# Designing a minibinder against 3-dehydroquinate dehydratase

The target is 3-dehydroquinate dehydratase, an enzyme best known from the shikimate pathway. The site spans an acid-rich helix, a short turn and a neighbouring strand, and a 64-residue binder faces it with two helices and their connecting loop.

Target sequence: MKTVTVLNGPNLNMLGLRQPHIYGAATLDDVESLCAETALELGLGIDFRQSNIEGELVSWIQECRGRSSGIIINPAAYTTTSIAILDALLIADQPVIEVHITNIHRREEFRQHSYVSKVATGVICGLGVAGYALALRAMAGILADQQEDDE

Starting binder: GKEEEIRRLERELEAVIREGRAEIRRAKEASKKPLTRFTYSPEEQRLVERVAAIKEEIARVRRR

In silico complex, binder last:
Amino acid sequence: MKTVTVLNGPNLNMLGLRQPHIYGAATLDDVESLCAETALELGLGIDFRQSNIEGELVSWIQECRGRSSGIIINPAAYTTTSIAILDALLIADQPVIEVHITNIHRREEFRQHSYVSKVATGVICGLGVAGYALALRAMAGILADQQEDDE
Amino acid sequence: GKEEEIRRLERELEAVIREGRAEIRRAKEASKKPLTRFTYSPEEQRLVERVAAIKEEIARVRRR
């Protein structure tokens, strides 16, 4: 059985508490439940984590090499700053889907450029927390195509 | 026939998914603490493995 790692960057542990008119009322616990149920429906294992610490996210991404089959990441504020996360994703050597709750291209200019997008297989933004479920479904398709090619 | 076999497997799949969702929700309700990490419990893992197996069987039947 294949496992997908879902990583959440800084401040996402506060989802639902501040700026619900921007991010909605859903909490990170609600996102976790959505991901758990979606992965179950897809027949995928899941490893769901959140950290405010860039180095911890880097280390977790390194652990994915040889252990998980794909990474879904919402890098939050590290989207625009972290070459360290970019390099770790290259090391992980597996499909990456980048997720943002908001449409970052409609926000402040400094939010609109992503290091993660340079290596991500795809990007889902602006669709709220449902973007995580969509990313899981897309990942299932990507992994299914790889299994067919590797036969 | 083949189409009836697929329909039976799809009904079984839907039932296993329903059971798995209920298990996830029950486990979450029993734990009131925010988790720093989530992975499936042994019971949830067993149900996910059944889902994966049924999906593979459906694909195999379709290829016949």

All structures and outcomes here are predicted by a model, and none has been checked by experiment. Each round makes several substitutions in the template, the best binder so far, so no outcome can be pinned on just one. Residues belong to the binder unless assigned to the target.

## The acidic helix and its surroundings

Round 1. Arg25 pairs with target Glu37, while Leu35, Glu49 and Val51 meet target Glu32, Met1 and Gly43, respectively. What follows from Arg25→Glu, Leu35→Ile, Glu49→Gln and Val51→Phe?

Result: Predicted affinity falls sharply, and the binder cannot be placed reliably. Charge repulsion at 25 and crowding at 51 are possible causes.

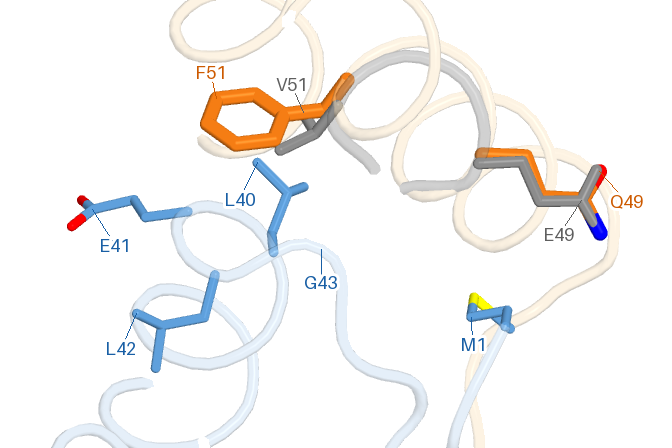
Val51→Phe and Glu49→Gln near target Met1 and Gly43, with old side chains gray, new ones orange and target residues blue. Each close-up shows one of several predicted models, with close polar atoms joined by dashes; the text follows the consensus of the predictions, so the two can differ.

Round 2. Arg21 forms a salt bridge with target Glu41, Leu35 and Thr36 make light contacts, and Glu49 touches target Met1. How do Arg21→Glu, Leu35→Phe, Thr36→Val and Glu49→Arg fare?

Result: The set is predicted to be harmful. Phe35 rests against target Glu32, but Glu21 loses the bridge and probably suits this acidic surface poorly.

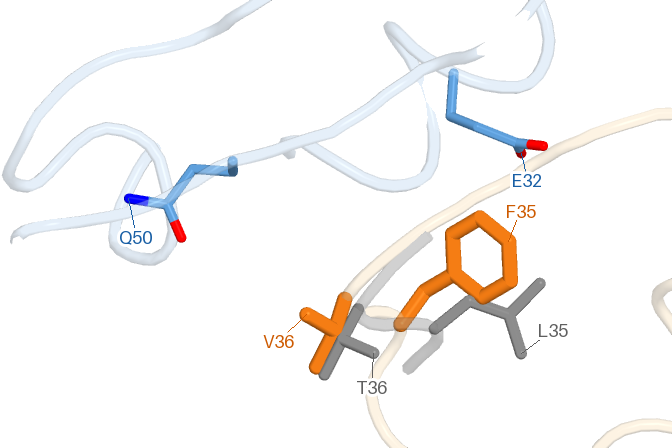
Leu35→Phe and Thr36→Val with target Glu32 and Gln50.

Round 3. Ile17 touches target Glu41, Ile24 covers target Ala36, Glu37 and Leu40, and Lys28 pairs with target Asp29 and Glu32. What about Ile17→Val, Ile24→Arg and Lys28→Leu?

Result: Predicted affinity falls steeply. Arg24 keeps only target Ala36, and the salt bridges from 25 and 28 vanish. Both nonpolar fit and charge pairing appear to suffer.

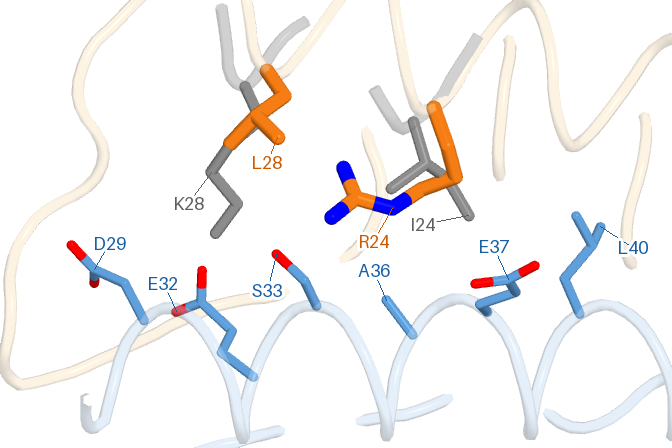
Ile24→Arg and Lys28→Leu with target Asp29, Glu32, Ala36 and Leu40.

## The loop and the target's strand

Round 4. Leu35 grazes target Glu32, Arg37 pairs with target Asp47, and Val48 sits against target Met1, Leu40, Gly43 and Leu44. What do Leu35→Val, Arg37→Glu and Val48→Leu do?

Result: Together they are predicted to be harmful. Val35 gains contacts and Leu48 keeps the same partners, but Glu37 loses the pairing with target Asp47, which may now repel it.

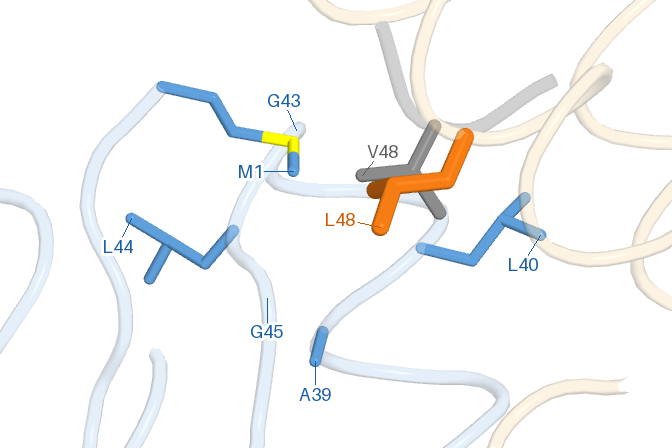
Val48→Leu among target Met1, Leu40, Gly43 and Leu44.

Round 5. Arg25 and Arg37 each form a salt bridge, and Phe38 lies on target Glu32, Ala36 and Ile46. Where do Arg25→Phe, Arg37→Lys and Phe38→Tyr lead?

Result: Predicted affinity holds about level, and the template stays. Both bridges go, while Lys37 reaches target Trp60 and Tyr38 adds contact with target Phe48. Either those gains compensate or the bridges matter little.

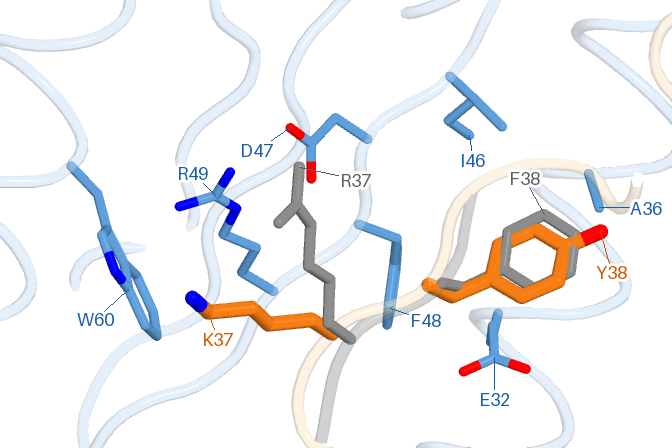
Phe38→Tyr and Arg37→Lys with target Ile46, Phe48, Arg49 and Trp60.

Round 6. Glu29 and Pro34 have no lasting partners, whereas Phe38 also hydrogen-bonds to target Phe48, backbone to backbone. What comes of Glu29→Lys, Pro34→Asn and Phe38→Met?

Result: The changes are predicted to be harmless, though not adopted. Met38 gives up target Ala36 and Ile46 but keeps the backbone bond, suggesting that a ring is optional here.

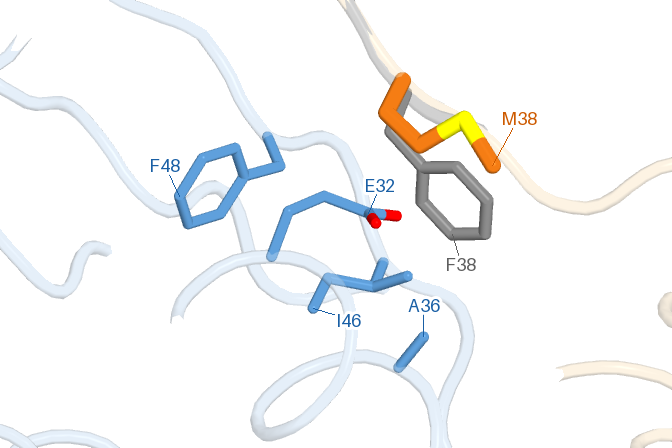
Phe38→Met with target Glu32, Ala36, Ile46 and Phe48.

Round 7. Arg25 pairs with target Glu37, Leu35 skims target Glu32, and Val51 faces target Gly43. How does the binder take Arg25→Asn, Leu35→Asn and Val51→Leu?

Result: Predicted affinity falls a long way. Neither asparagine finds a partner, and Lys28 loses target Glu32. Leu51 shifts to target Leu40 and Glu41, perhaps because it is too long to sit over the glycine.

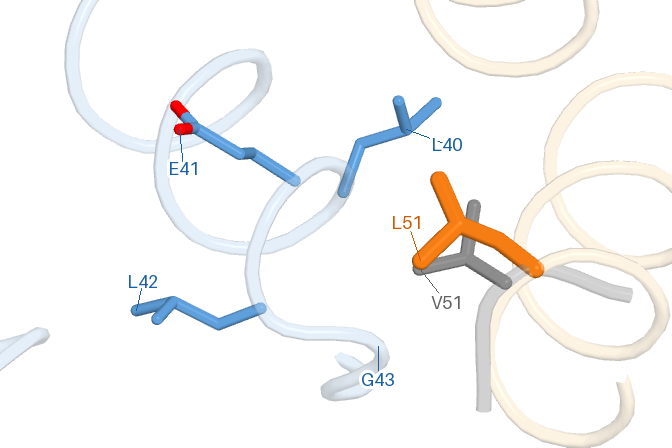
Val51→Leu with target Leu40, Glu41 and Gly43.

Round 8. Ile17 touches target Glu41, and Glu44 brushes target Leu40. Arg37 pairs with target Asp47 close to positively charged target Arg49, and Phe38 lies on target Ile46. What happens with Ile17→Val, Arg37→His, Phe38→Tyr and Glu44→Ser?

Result: Predicted affinity rises, and all four enter the template. His37 hydrogen-bonds to target Asp47 and Arg49, plausibly because a mostly neutral, polar ring suits both charges. Tyr38 again adds target Phe48, while Arg21 and Val51 gain target Leu40.

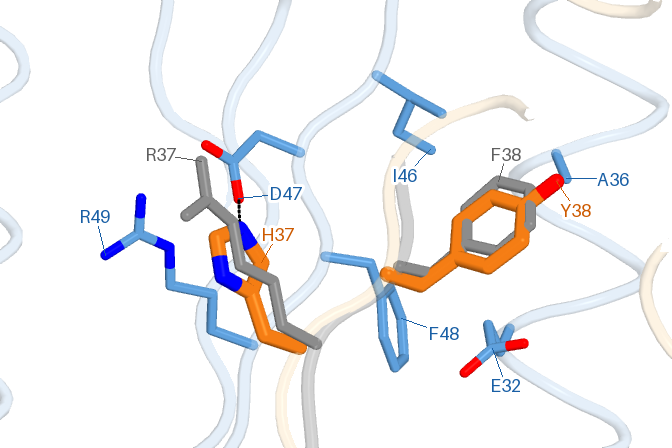
Phe38→Tyr and Arg37→His with target Ile46, Asp47, Phe48 and Arg49.

Round 9. Arg25 pairs with target Glu37, Leu35 now touches target Asp29, and Tyr38 spans the target's helix and strand. What of Arg25→Asn, Leu35→Met and Tyr38→Ile?

Result: They are predicted to be very harmful. Asn25 has no partner, His37 loses target Asp47, and Ile38 loses target Ala36 and Ile46. Rounds 5 and 6 tolerated similar losses, so contacts alone do not explain the drop.

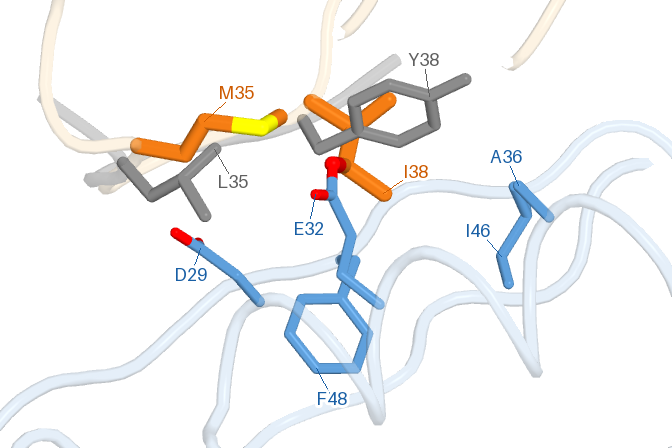
Tyr38→Ile and Leu35→Met with target Asp29, Glu32, Ala36 and Ile46.

## Around the target's Leu40 and the turn

Round 10. Arg21 pairs with target Glu41, His37 bonds to target Asp47 and Arg49, and Lys55 touches target Leu42. How do Arg21→Trp, His37→Glu and Lys55→Leu perform?

Result: Predicted affinity falls. Leu55 keeps its partner, and Trp21 covers target Glu37, Leu40 and Glu41 without a salt bridge. Glu37 disengages altogether. The lost polar interactions are the likely cost.

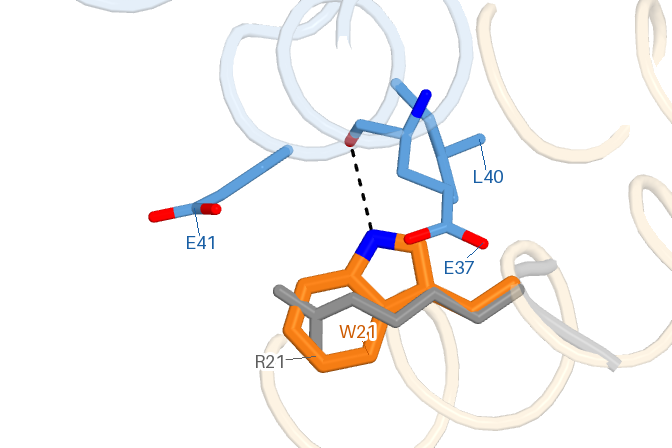
Arg21→Trp with target Glu37, Leu40 and Glu41.

Round 11. Ile24 reaches target Leu40, Lys28 forms salt bridges, Thr36 grazes target Gln50, and Tyr40 hydrogen-bonds to the backbone of target Ala36 and Leu40. What follows from Ile24→Val, Lys28→His, Thr36→His and Tyr40→Ile?

Result: The combination is predicted to be severely harmful. His28 bonds to target Glu32 and His36 to target Gln50. These apparently cannot offset losing the bridges, the tyrosine's hydrogen bonds and position 24's reach to target Leu40.

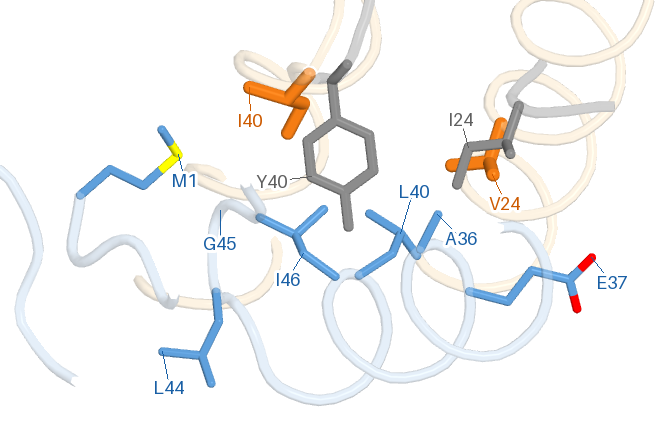
Tyr40→Ile and Ile24→Val with target Ala36, Leu40, Gly45 and Ile46.

Round 12. Leu35 touches target Asp29, Ala52 faces target Gly43, and His37 and Tyr40 both make hydrogen bonds. What do Leu35→Val, His37→Phe, Tyr40→Phe and Ala52→Asn bring?

Result: Predicted affinity falls, although Val35 gains contacts and Asn52 bonds to the backbone of target Gly43. Both phenylalanines touch the target but lack the old hydrogen bonds, suggesting that the polar atoms count.

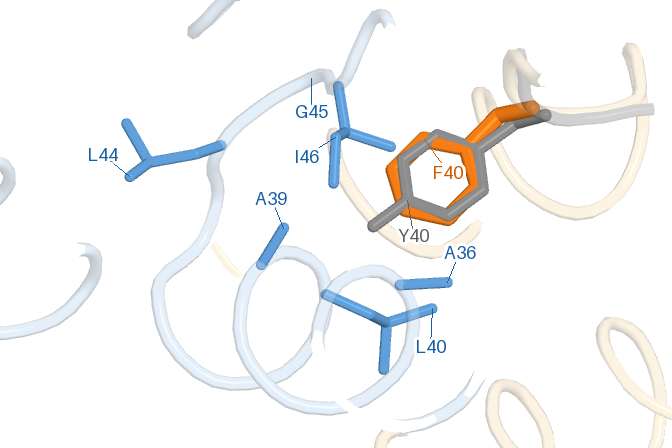
Tyr40→Phe with target Ala36, Leu40, Gly45 and Ile46.

Round 13. Leu47 brushes target Leu40, while Val48 and Val51 nestle against target Leu40 and Gly43. What about Leu47→Ile, Val48→Trp and Val51→Asn?

Result: Predicted affinity falls heavily, with no trustworthy placement. Tryptophan may be too large, and asparagine too polar, for this close fit.

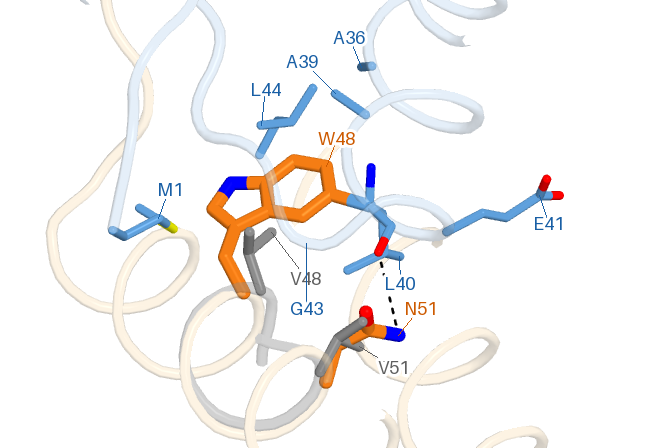
Val48→Trp and Val51→Asn near target Met1, Leu40, Gly43 and Leu44.

Round 14. Lys33 has no stable partner, Leu47 skims target Leu40, and Lys55 lies against target Leu42. Where do Lys33→Pro, Leu47→Tyr and Lys55→Leu take us?

Result: The set is predicted to be helpful and joins the template. Contacts change little and leave the gain unexplained, although Gln45 now reaches target Met1. Proline might stiffen the loop, and Leu55 might better match target Leu42, though it did not rescue round 10.

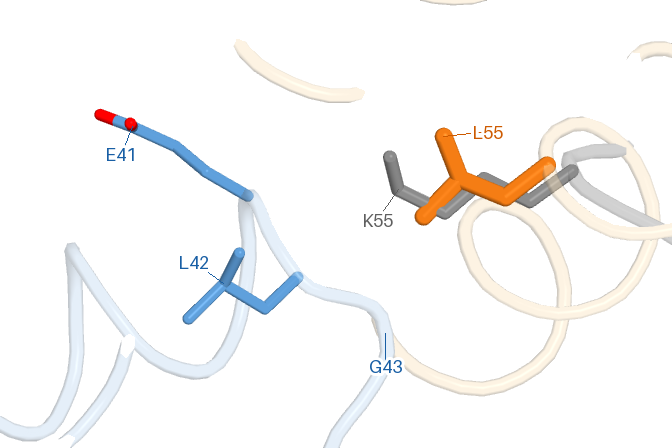
Lys55→Leu beside target Leu42.

## Both faces of the site

Round 15. Val17 touches target Glu41, Ile24 covers target Ala36 and Leu40, Pro34 grazes target Glu32, and His37 bonds to target Asp47. What comes of Val17→Ala, Ile24→Lys, Pro34→Gly and His37→Tyr?

Result: Predicted affinity falls sharply, and the binding arrangement is uncertain. A charge on the nonpolar patch at 24 is one suspect, echoing round 3.

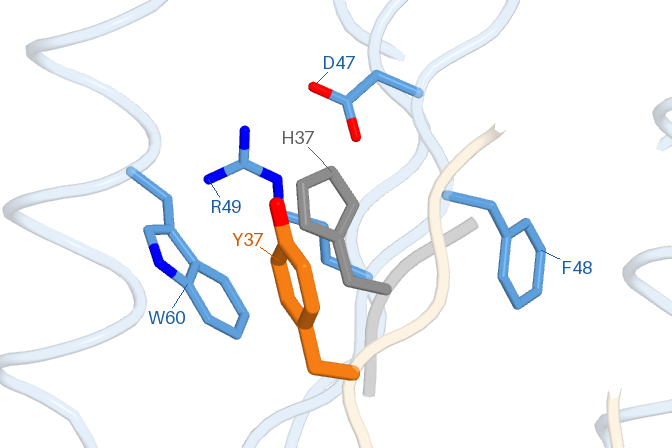
His37→Tyr near target Asp47, Arg49 and Trp60.

Round 16. Arg25 and Lys28 pair with the target's acidic helix, and Val48 and Val51 cover its turn. How do Arg25→Asn, Lys28→Tyr, Val48→Thr and Val51→His fare?

Result: They are predicted to be highly harmful, and no dependable complex emerges. Removing charges while making the nonpolar contact more polar may weaken both regions.

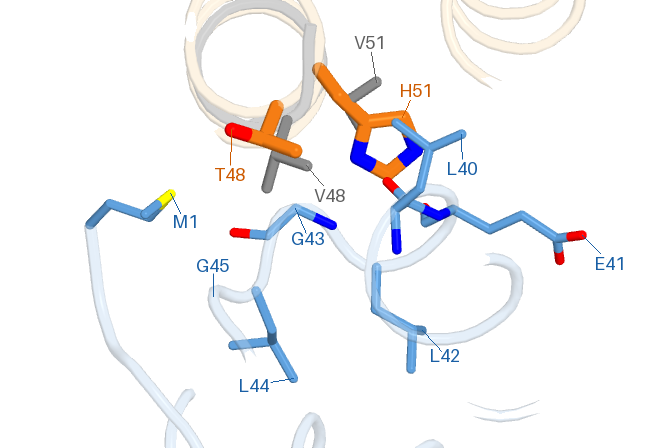
Val48→Thr and Val51→His near target Leu40, Gly43 and Leu44, with the variant overlaid on the earlier design's pose.

## What the target asks of a binder

The best design comes from round 14 and has a confidently modelled interface. It carries Ile17→Val, Lys33→Pro, Arg37→His, Phe38→Tyr, Glu44→Ser, Leu47→Tyr and Lys55→Leu.

Final binder: GKEEEIRRLERELEAVVREGRAEIRRAKEASKPPLTHYTYSPESQRYVERVAAILEEIARVRRR

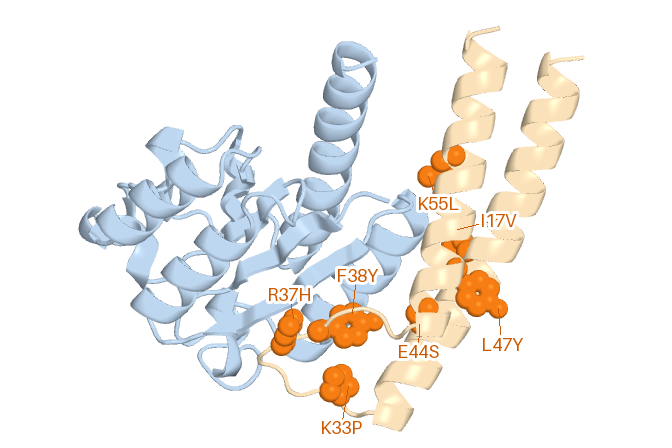
The final complex, with the target pale blue, the binder pale orange and side chains changed from the start as orange spheres.

Since substitutions came in groups, each preference is an inference. Along the target's helix, the predictions favor positive Arg21 and Lys28 flanking nonpolar Ile24, which covers target Ala36 and Leu40. Arg25 adds a salt bridge, though phenylalanine was tolerated there.

In the loop, they favor polar His37 beside target Asp47 and Arg49, a backbone hydrogen bond from 38 to target Phe48, and Tyr40 with its hydroxyl. Position 38 accepts tyrosine, phenylalanine or methionine. Leu35 is best kept, as every set replacing it lost predicted affinity.

At the turn, the predictions favor compact, nonpolar Val48 and Val51 over target Leu40 and Gly43. They argue against bulky or polar residues at those two positions, charge at 24, and glutamate at 21, 25 or 37.